# Shaping a nanobody against a Rap1a immunity protein

The target is a Rap1a immunity protein domain-containing protein from Cupriavidus, possibly a single domain of it: MKKALAAAAILFTLHTPAAHAVAIFGNIDCGKWVRTPNNTQKTWLLGYLSGLAQGLSKPGFDPLNKLNSAEQAYLWMDNYCATHPLKSEADGAEELWFELIKAK

The starting binder is a nanobody (VHH): EVQLVESGGGLVQAGGSLGLSCSASGLIFRLLLMGWYRQAPGKQREFVARIRLSGGTDYADTVKGRFTISRDNAKNTVYLQMNSLKPEDTAVYYCSSRDAEGDEYWGQGTLVTVSS

Backbone model:
Amino acid sequence: MKKALAAAAILFTLHTPAAHAVAIFGNIDCGKWVRTPNNTQKTWLLGYLSGLAQGLSKPGFDPLNKLNSAEQAYLWMDNYCATHPLKSEADGAEELWFELIKAK
Amino acid sequence: EVQLVESGGGLVQAGGSLGLSCSASGLIFRLLLMGWYRQAPGKQREFVARIRLSGGTDYADTVKGRFTISRDNAKNTVYLQMNSLKPEDTAVYYCSSRDAEGDEYWGQGTLVTVSS
Repeated sequence: MKKALAAAAILFTLHTPAAHAVAIFGNIDCGKWVRTPNNTQKTWLLGYLSGLAQGLSKPGFDPLNKLNSAEQAYLWMDNYCATHPLKSEADGAEELWFELIKAK
Repeated sequence: EVQLVESGGGLVQAGGSLGLSCSASGLIFRLLLMGWYRQAPGKQREFVARIRLSGGTDYADTVKGRFTISRDNAKNTVYLQMNSLKPEDTAVYYCSSRDAEGDEYWGQGTLVTVSS
């Protein structure tokens, strides 16, 4: 029974903000991206990027327009995940967003 | 405009723990990356921890396993839980954020002093 925890332990457990990720359905780790590629994962990536754009774009600012094709996003994620196996698709998508901001 | 306000700094004995928080206000829904940096007297500001909108985190090697960053998007707040503190952790801790357009925002800092 966890209720027997000392007050300090309970305080730490109840008071310490657990690492809470925003609920992100369908997010997979980079290992799965590299080892088990499929259209579902590719579609998820495009949907996630589109969701970022929907929430963050404004007149004159639409970073996804700097992609010439969806294949560029897939290739970028391939490269990202090859060197970041412990990261996730959502992590990579956010890094791609910042990369697109820097592009002309 | 985004404003970041740190709190939770103070004096703590070596081996102890301290929690920092940083409240964000303004156009906060555009903040993608939030994090913590620190600057000891006479030293350059150094990266401590960051957390992405996805919840993904990065830590400086010097704090891995001892510090935990988290964010509560409903409260517009990022936290840094610091455990097993060492005198070397003494610094002013700055909250930082980067928005969707790449602009950076910084808080005023909160002093953490770890006595031996």

The site includes the target's helical stretch from A90 to I101, the surface around L52 and G55, and nearby loops. Numbering runs sequentially along each chain, not by an antibody scheme.

Nothing here is measured: all structures and effects are computed. Each step mutates the parent sequence, the best design so far, which initially has no reliable pose.

## Step 1

Problem: What does L32G do in the binder's CDR1?

Solution: It is predicted to impair binding. Glycine removes a hydrophobic side chain, but neither version docks convincingly, so contacts cannot explain the result. The parent stays.

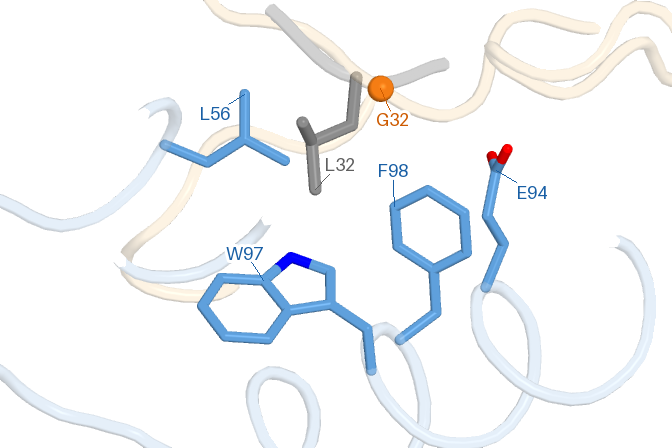
L32G near target L56, E94, W97 and F98, with the old side chain gray, the new orange and target residues blue. These views use one predicted model apiece and draw its polar contacts as dashes; a bond that most other predictions lack is treated as absent in the text.

## Step 2

Problem: How does L53R+G102W, spanning CDR2 and CDR3, fare?

Solution: Predicted affinity falls. The pair adds charge and aromatic bulk, yet the pose remains too uncertain to interpret. Neither is kept.

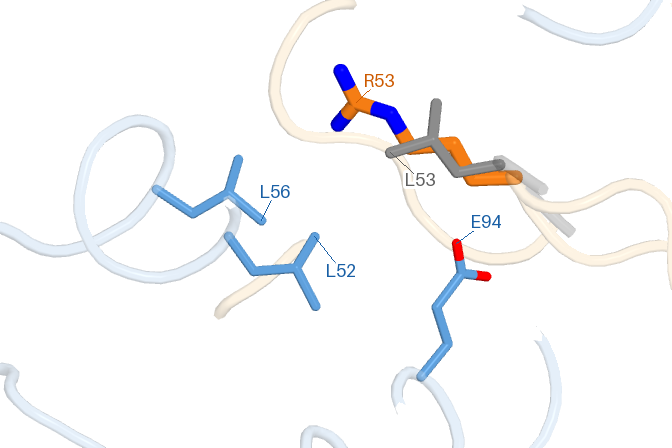
L53R with target L52, L56 and E94.

## Step 3

Problem: What follows from R30F+T57D, in CDR1 and CDR2?

Solution: The pair is expected to reduce affinity. The binder becomes more negative and still lacks a reliable pose, leaving the cause unknown. The starting sequence remains the parent.

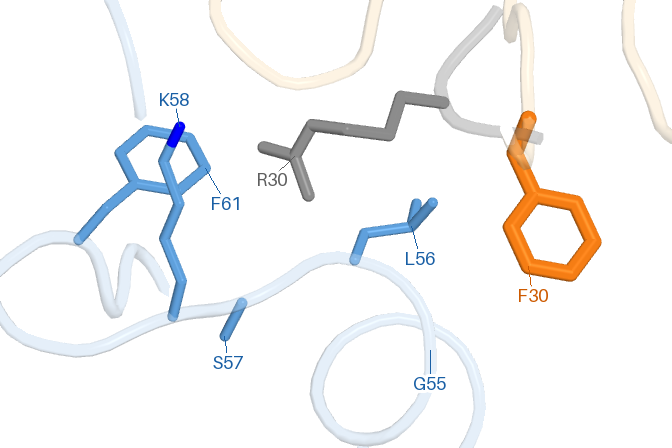
R30F beside target L56, K58 and F61.

## Step 4

Problem: What happens with R52L in CDR2?

Solution: Predicted affinity rises sharply. A credible pose appears, with the new leucine against target D91, E94 and E95. Arginine might seem the natural partner for these acids, but a shorter, uncharged side chain probably fits better against their carbon stems. R52L is carried forward.

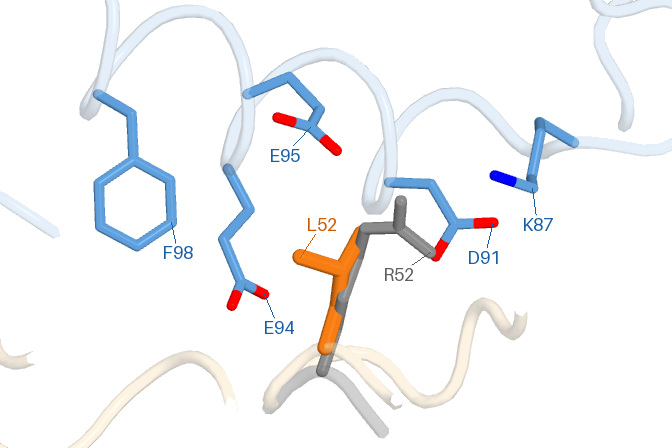
R52L facing target D91, E94 and E95.

## Step 5

Problem: How does L31I+A100L, in CDR1 and CDR3, compare with the new parent?

Solution: It is predicted to be advantageous. Binder position 31 has no steady contact either way. At position 100, alanine touches target L56, whereas leucine reaches target L52 and G55, keeping the backbone hydrogen bond to W97.

Binder L32 shifts from target L56 to E94, binder E101 meets target L56, and binder T57 gains a backbone hydrogen bond to K87. Binder R30 loses its hydrogen bond to target L56 but also escapes the like charge of K58. Better hydrophobic packing may contribute, though neither mutation is isolated. Both are kept.

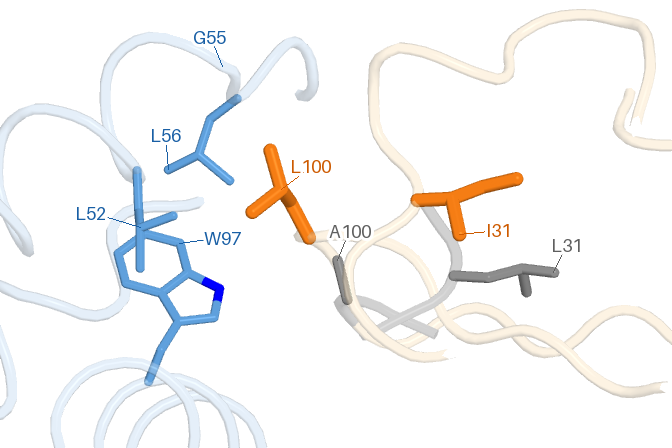
A100L+L31I, with target L52, G55, L56 and W97.

## Step 6

Problem: What is the effect of F29S+R98K, in CDR1 and CDR3?

Solution: The pair is predicted to improve binding. Binder position 29 makes no lasting contact before or after, and lysine rests on target F98 just as arginine does. These contacts do not explain the gain. Both mutations join the parent sequence.

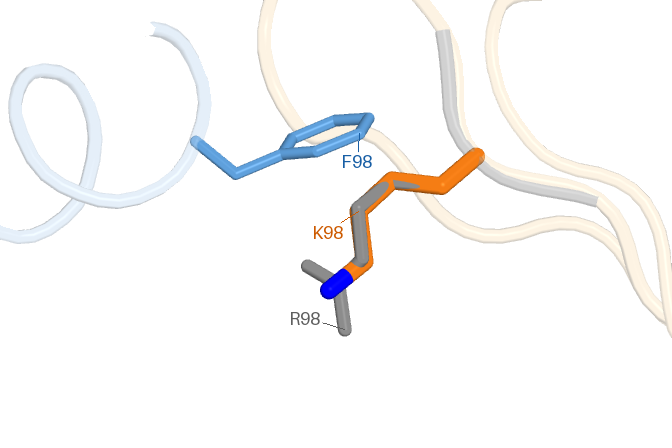
R98K beside target F98, with the old binder laid onto the new pose.

## Step 7

Problem: What does L53I+S54V do in CDR2?

Solution: Predicted affinity falls steeply. Binder position 53 trades its backbone hydrogen bond to target E94 for packing and backbone bonding with V22. Valine keeps serine's packing on target A90 and D91 and its backbone bond to E94, and adds packing on I24 and E94. However, it cannot make serine's side-chain hydrogen bonds to D91 and E94, a plausible cost. Both are discarded.

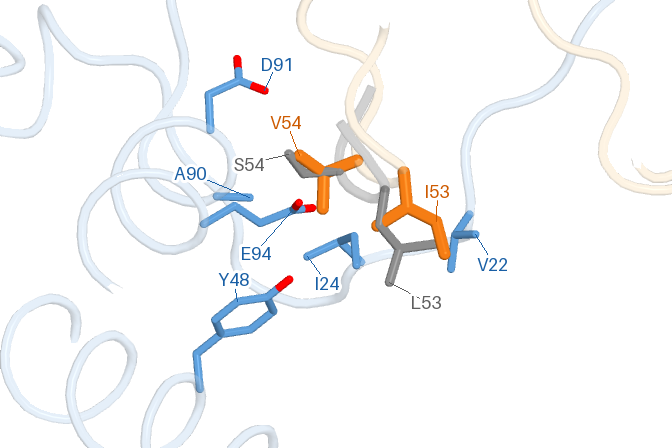
S54V+L53I among target V22, I24, D91 and E94.

## Step 8

Problem: And S54V alone?

Solution: It is predicted to be severely damaging, so this mutation suffices for a large loss. Valine packs against target I24, A90, D91 and E94 without any of serine's hydrogen bonds, and binder L32 leaves target W97. Extra packing apparently cannot replace a hydroxyl that satisfies the acids. Serine stays.

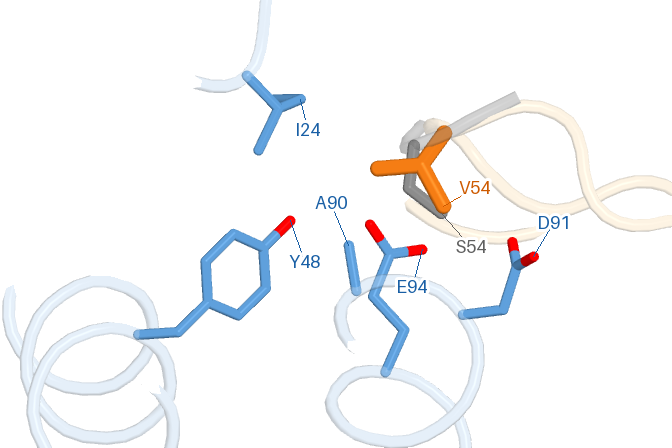
S54V with target I24, A90, D91 and E94.

## Step 9

Problem: What comes of I28T in CDR1?

Solution: It is predicted to be tolerated, with essentially no change. Neither residue steadily touches the target, which may be why polarity matters little here. The parent is retained.

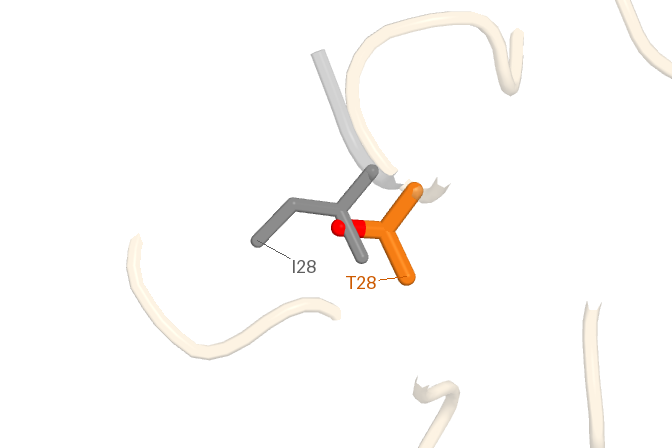
I28T, with no target residue close enough to draw.

## Step 10

Problem: How does L53I+G56R fare in CDR2?

Solution: It is expected to reduce affinity greatly. No reliable pose remains. In the parent, binder L53 and G56 make backbone hydrogen bonds to target E94 and D91, respectively. Arginine may crowd that close approach or strain the loop, but its effect is not separated from isoleucine's. Neither is kept.

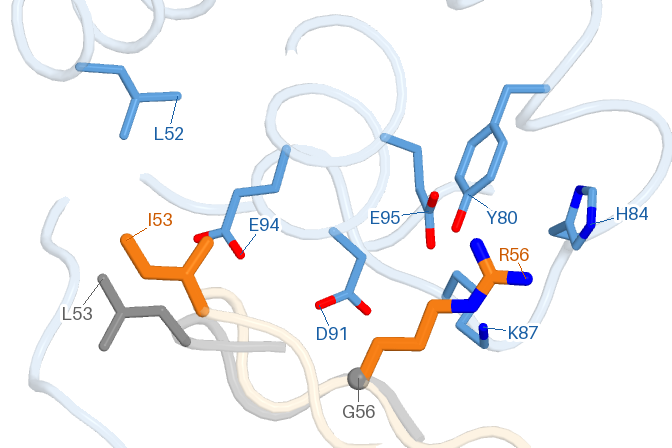
G56R+L53I laid onto the parent's pose, near target K87, D91 and E94.

## Step 11

Problem: What does S54K do beside the target's acids?

Solution: Predicted affinity drops sharply. Lysine lies against target I24 and A90, forming no salt bridge and losing the hydrogen bonds to D91 and E94. Binder L32 again loses target W97. Opposite charge seems of little use without a matching reach, and the parent stands.

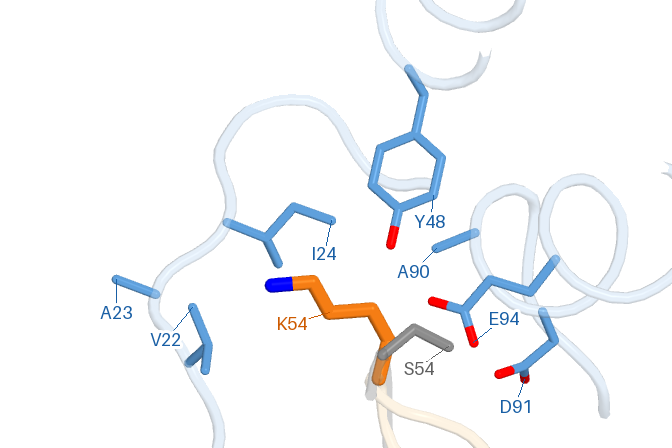
S54K near target I24, A90, D91 and E94.

## Step 12

Problem: What results from G55D+K98T, in CDR2 and CDR3?

Solution: The pair is predicted to impair binding. Binder G55 only grazes target D91, while aspartate contacts A21 instead. Threonine keeps lysine's contact with target F98. Added negative charge near an acidic surface could be responsible, as could the shorter side chain at 98. Both are dropped.

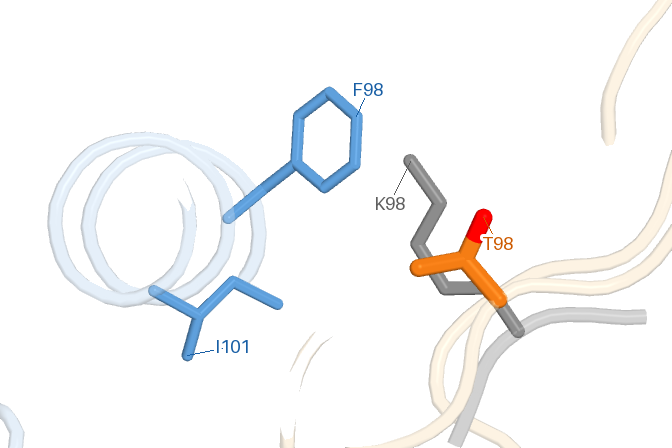
K98T beside target F98 and I101.

## Step 13

Problem: How does S54D+G102S, in CDR2 and CDR3, compare?

Solution: Predicted affinity falls a long way, and the pose becomes unreliable. Aspartate would put a negative charge where serine donates hydrogen bonds to target D91 and E94. Binder G102 merely brushes target I101, making S54D the likelier cause, though it is not isolated. The parent is unchanged.

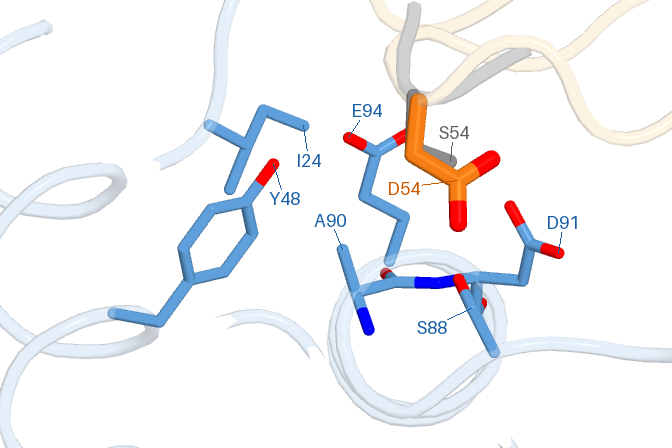
S54D laid onto the parent's pose, near target D91 and E94.

## Step 14

Problem: What happens with R50Q+G56K in CDR2?

Solution: The combination is predicted to be highly damaging. It no longer docks convincingly. Glutamine cannot reproduce binder R50's salt bridge with target E95, and lysine adds bulk where glycine's backbone meets target D91. Either could matter, and neither is adopted.

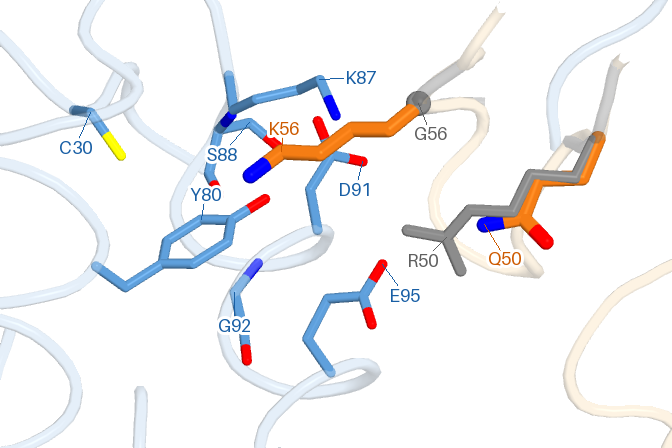
G56K+R50Q laid onto the parent's pose, near target K87, D91 and E95.

## Step 15

Problem: What about S54N?

Solution: It is expected to reduce affinity drastically, leaving no dependable pose. Asparagine can donate hydrogen bonds but is larger than serine. Together with the other substitutions here, this suggests that target D91 and E94 suit the size and geometry of a small hydroxyl. Serine remains.

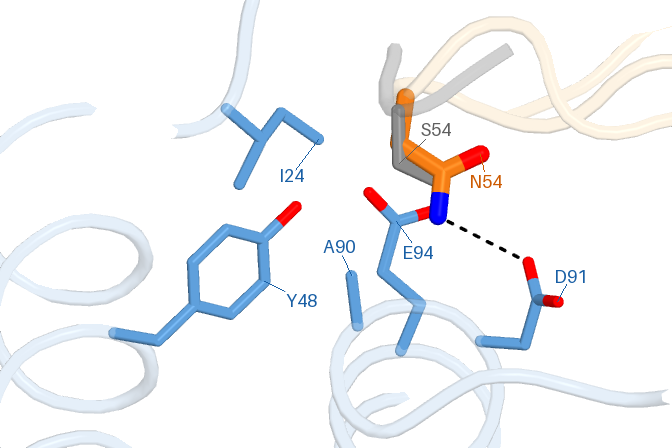
S54N with target A90, D91 and E94.

## Step 16

Problem: What does L100S do in CDR3?

Solution: Predicted affinity falls. Serine keeps the backbone hydrogen bond to target W97 and touches L56 and W97, but gives up target L52 and G55. Binder E101 loses its packing on target L56 and a hydrogen bond to S57, and binder T57 loses its bond to K87. Like alanine, serine seems too short to span this hydrophobic patch. Leucine stays.

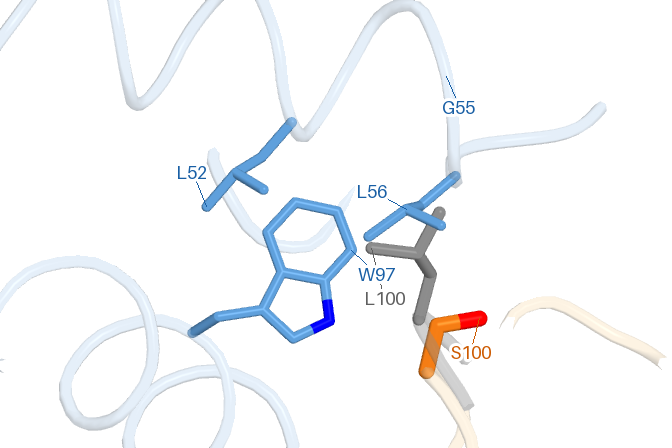
L100S with target L52, G55, L56 and W97.

## The resulting design

The best design comes from step 6 and carries F29S+L31I+R52L+R98K+A100L: EVQLVESGGGLVQAGGSLGLSCSASGLISRILLMGWYRQAPGKQREFVARILLSGGTDYADTVKGRFTISRDNAKNTVYLQMNSLKPEDTAVYYCSSKDLEGDEYWGQGTLVTVSS

It is predicted to bind far better than the start, with moderate confidence in the modelled interface.

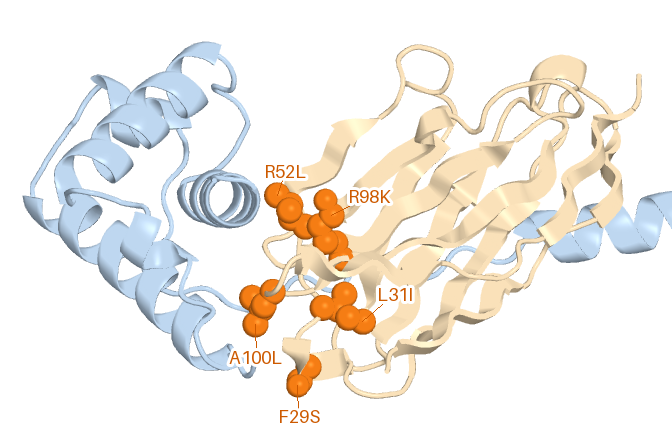
The final complex, target pale blue and binder pale orange, with side chains that differ from the start as orange spheres.

## What this target wants

Against the target's acidic helix, the predictions favor a CDR2 with leucine at 52 for packing and serine at 54 for hydrogen bonds to D91 and E94. Binder R50 pairs with target E95, and binder G56 bonds to D91 through its backbone. Both look worth preserving, though they are changed only alongside other mutations.

On the hydrophobic surface, the predictions favor leucine at binder position 100, reaching target L52 and G55, while binder L32, L33 and K98 cover target F98. Salt bridges from binder D58 to target K87 and binder D103 to target K58 also appear, but are untested.

The predictions argue against arginine at binder position 52, larger replacements for S54, long basic residues at 56 and a small polar residue at 100. Near this target's acids, fit appears to count for more than simply adding positive charge.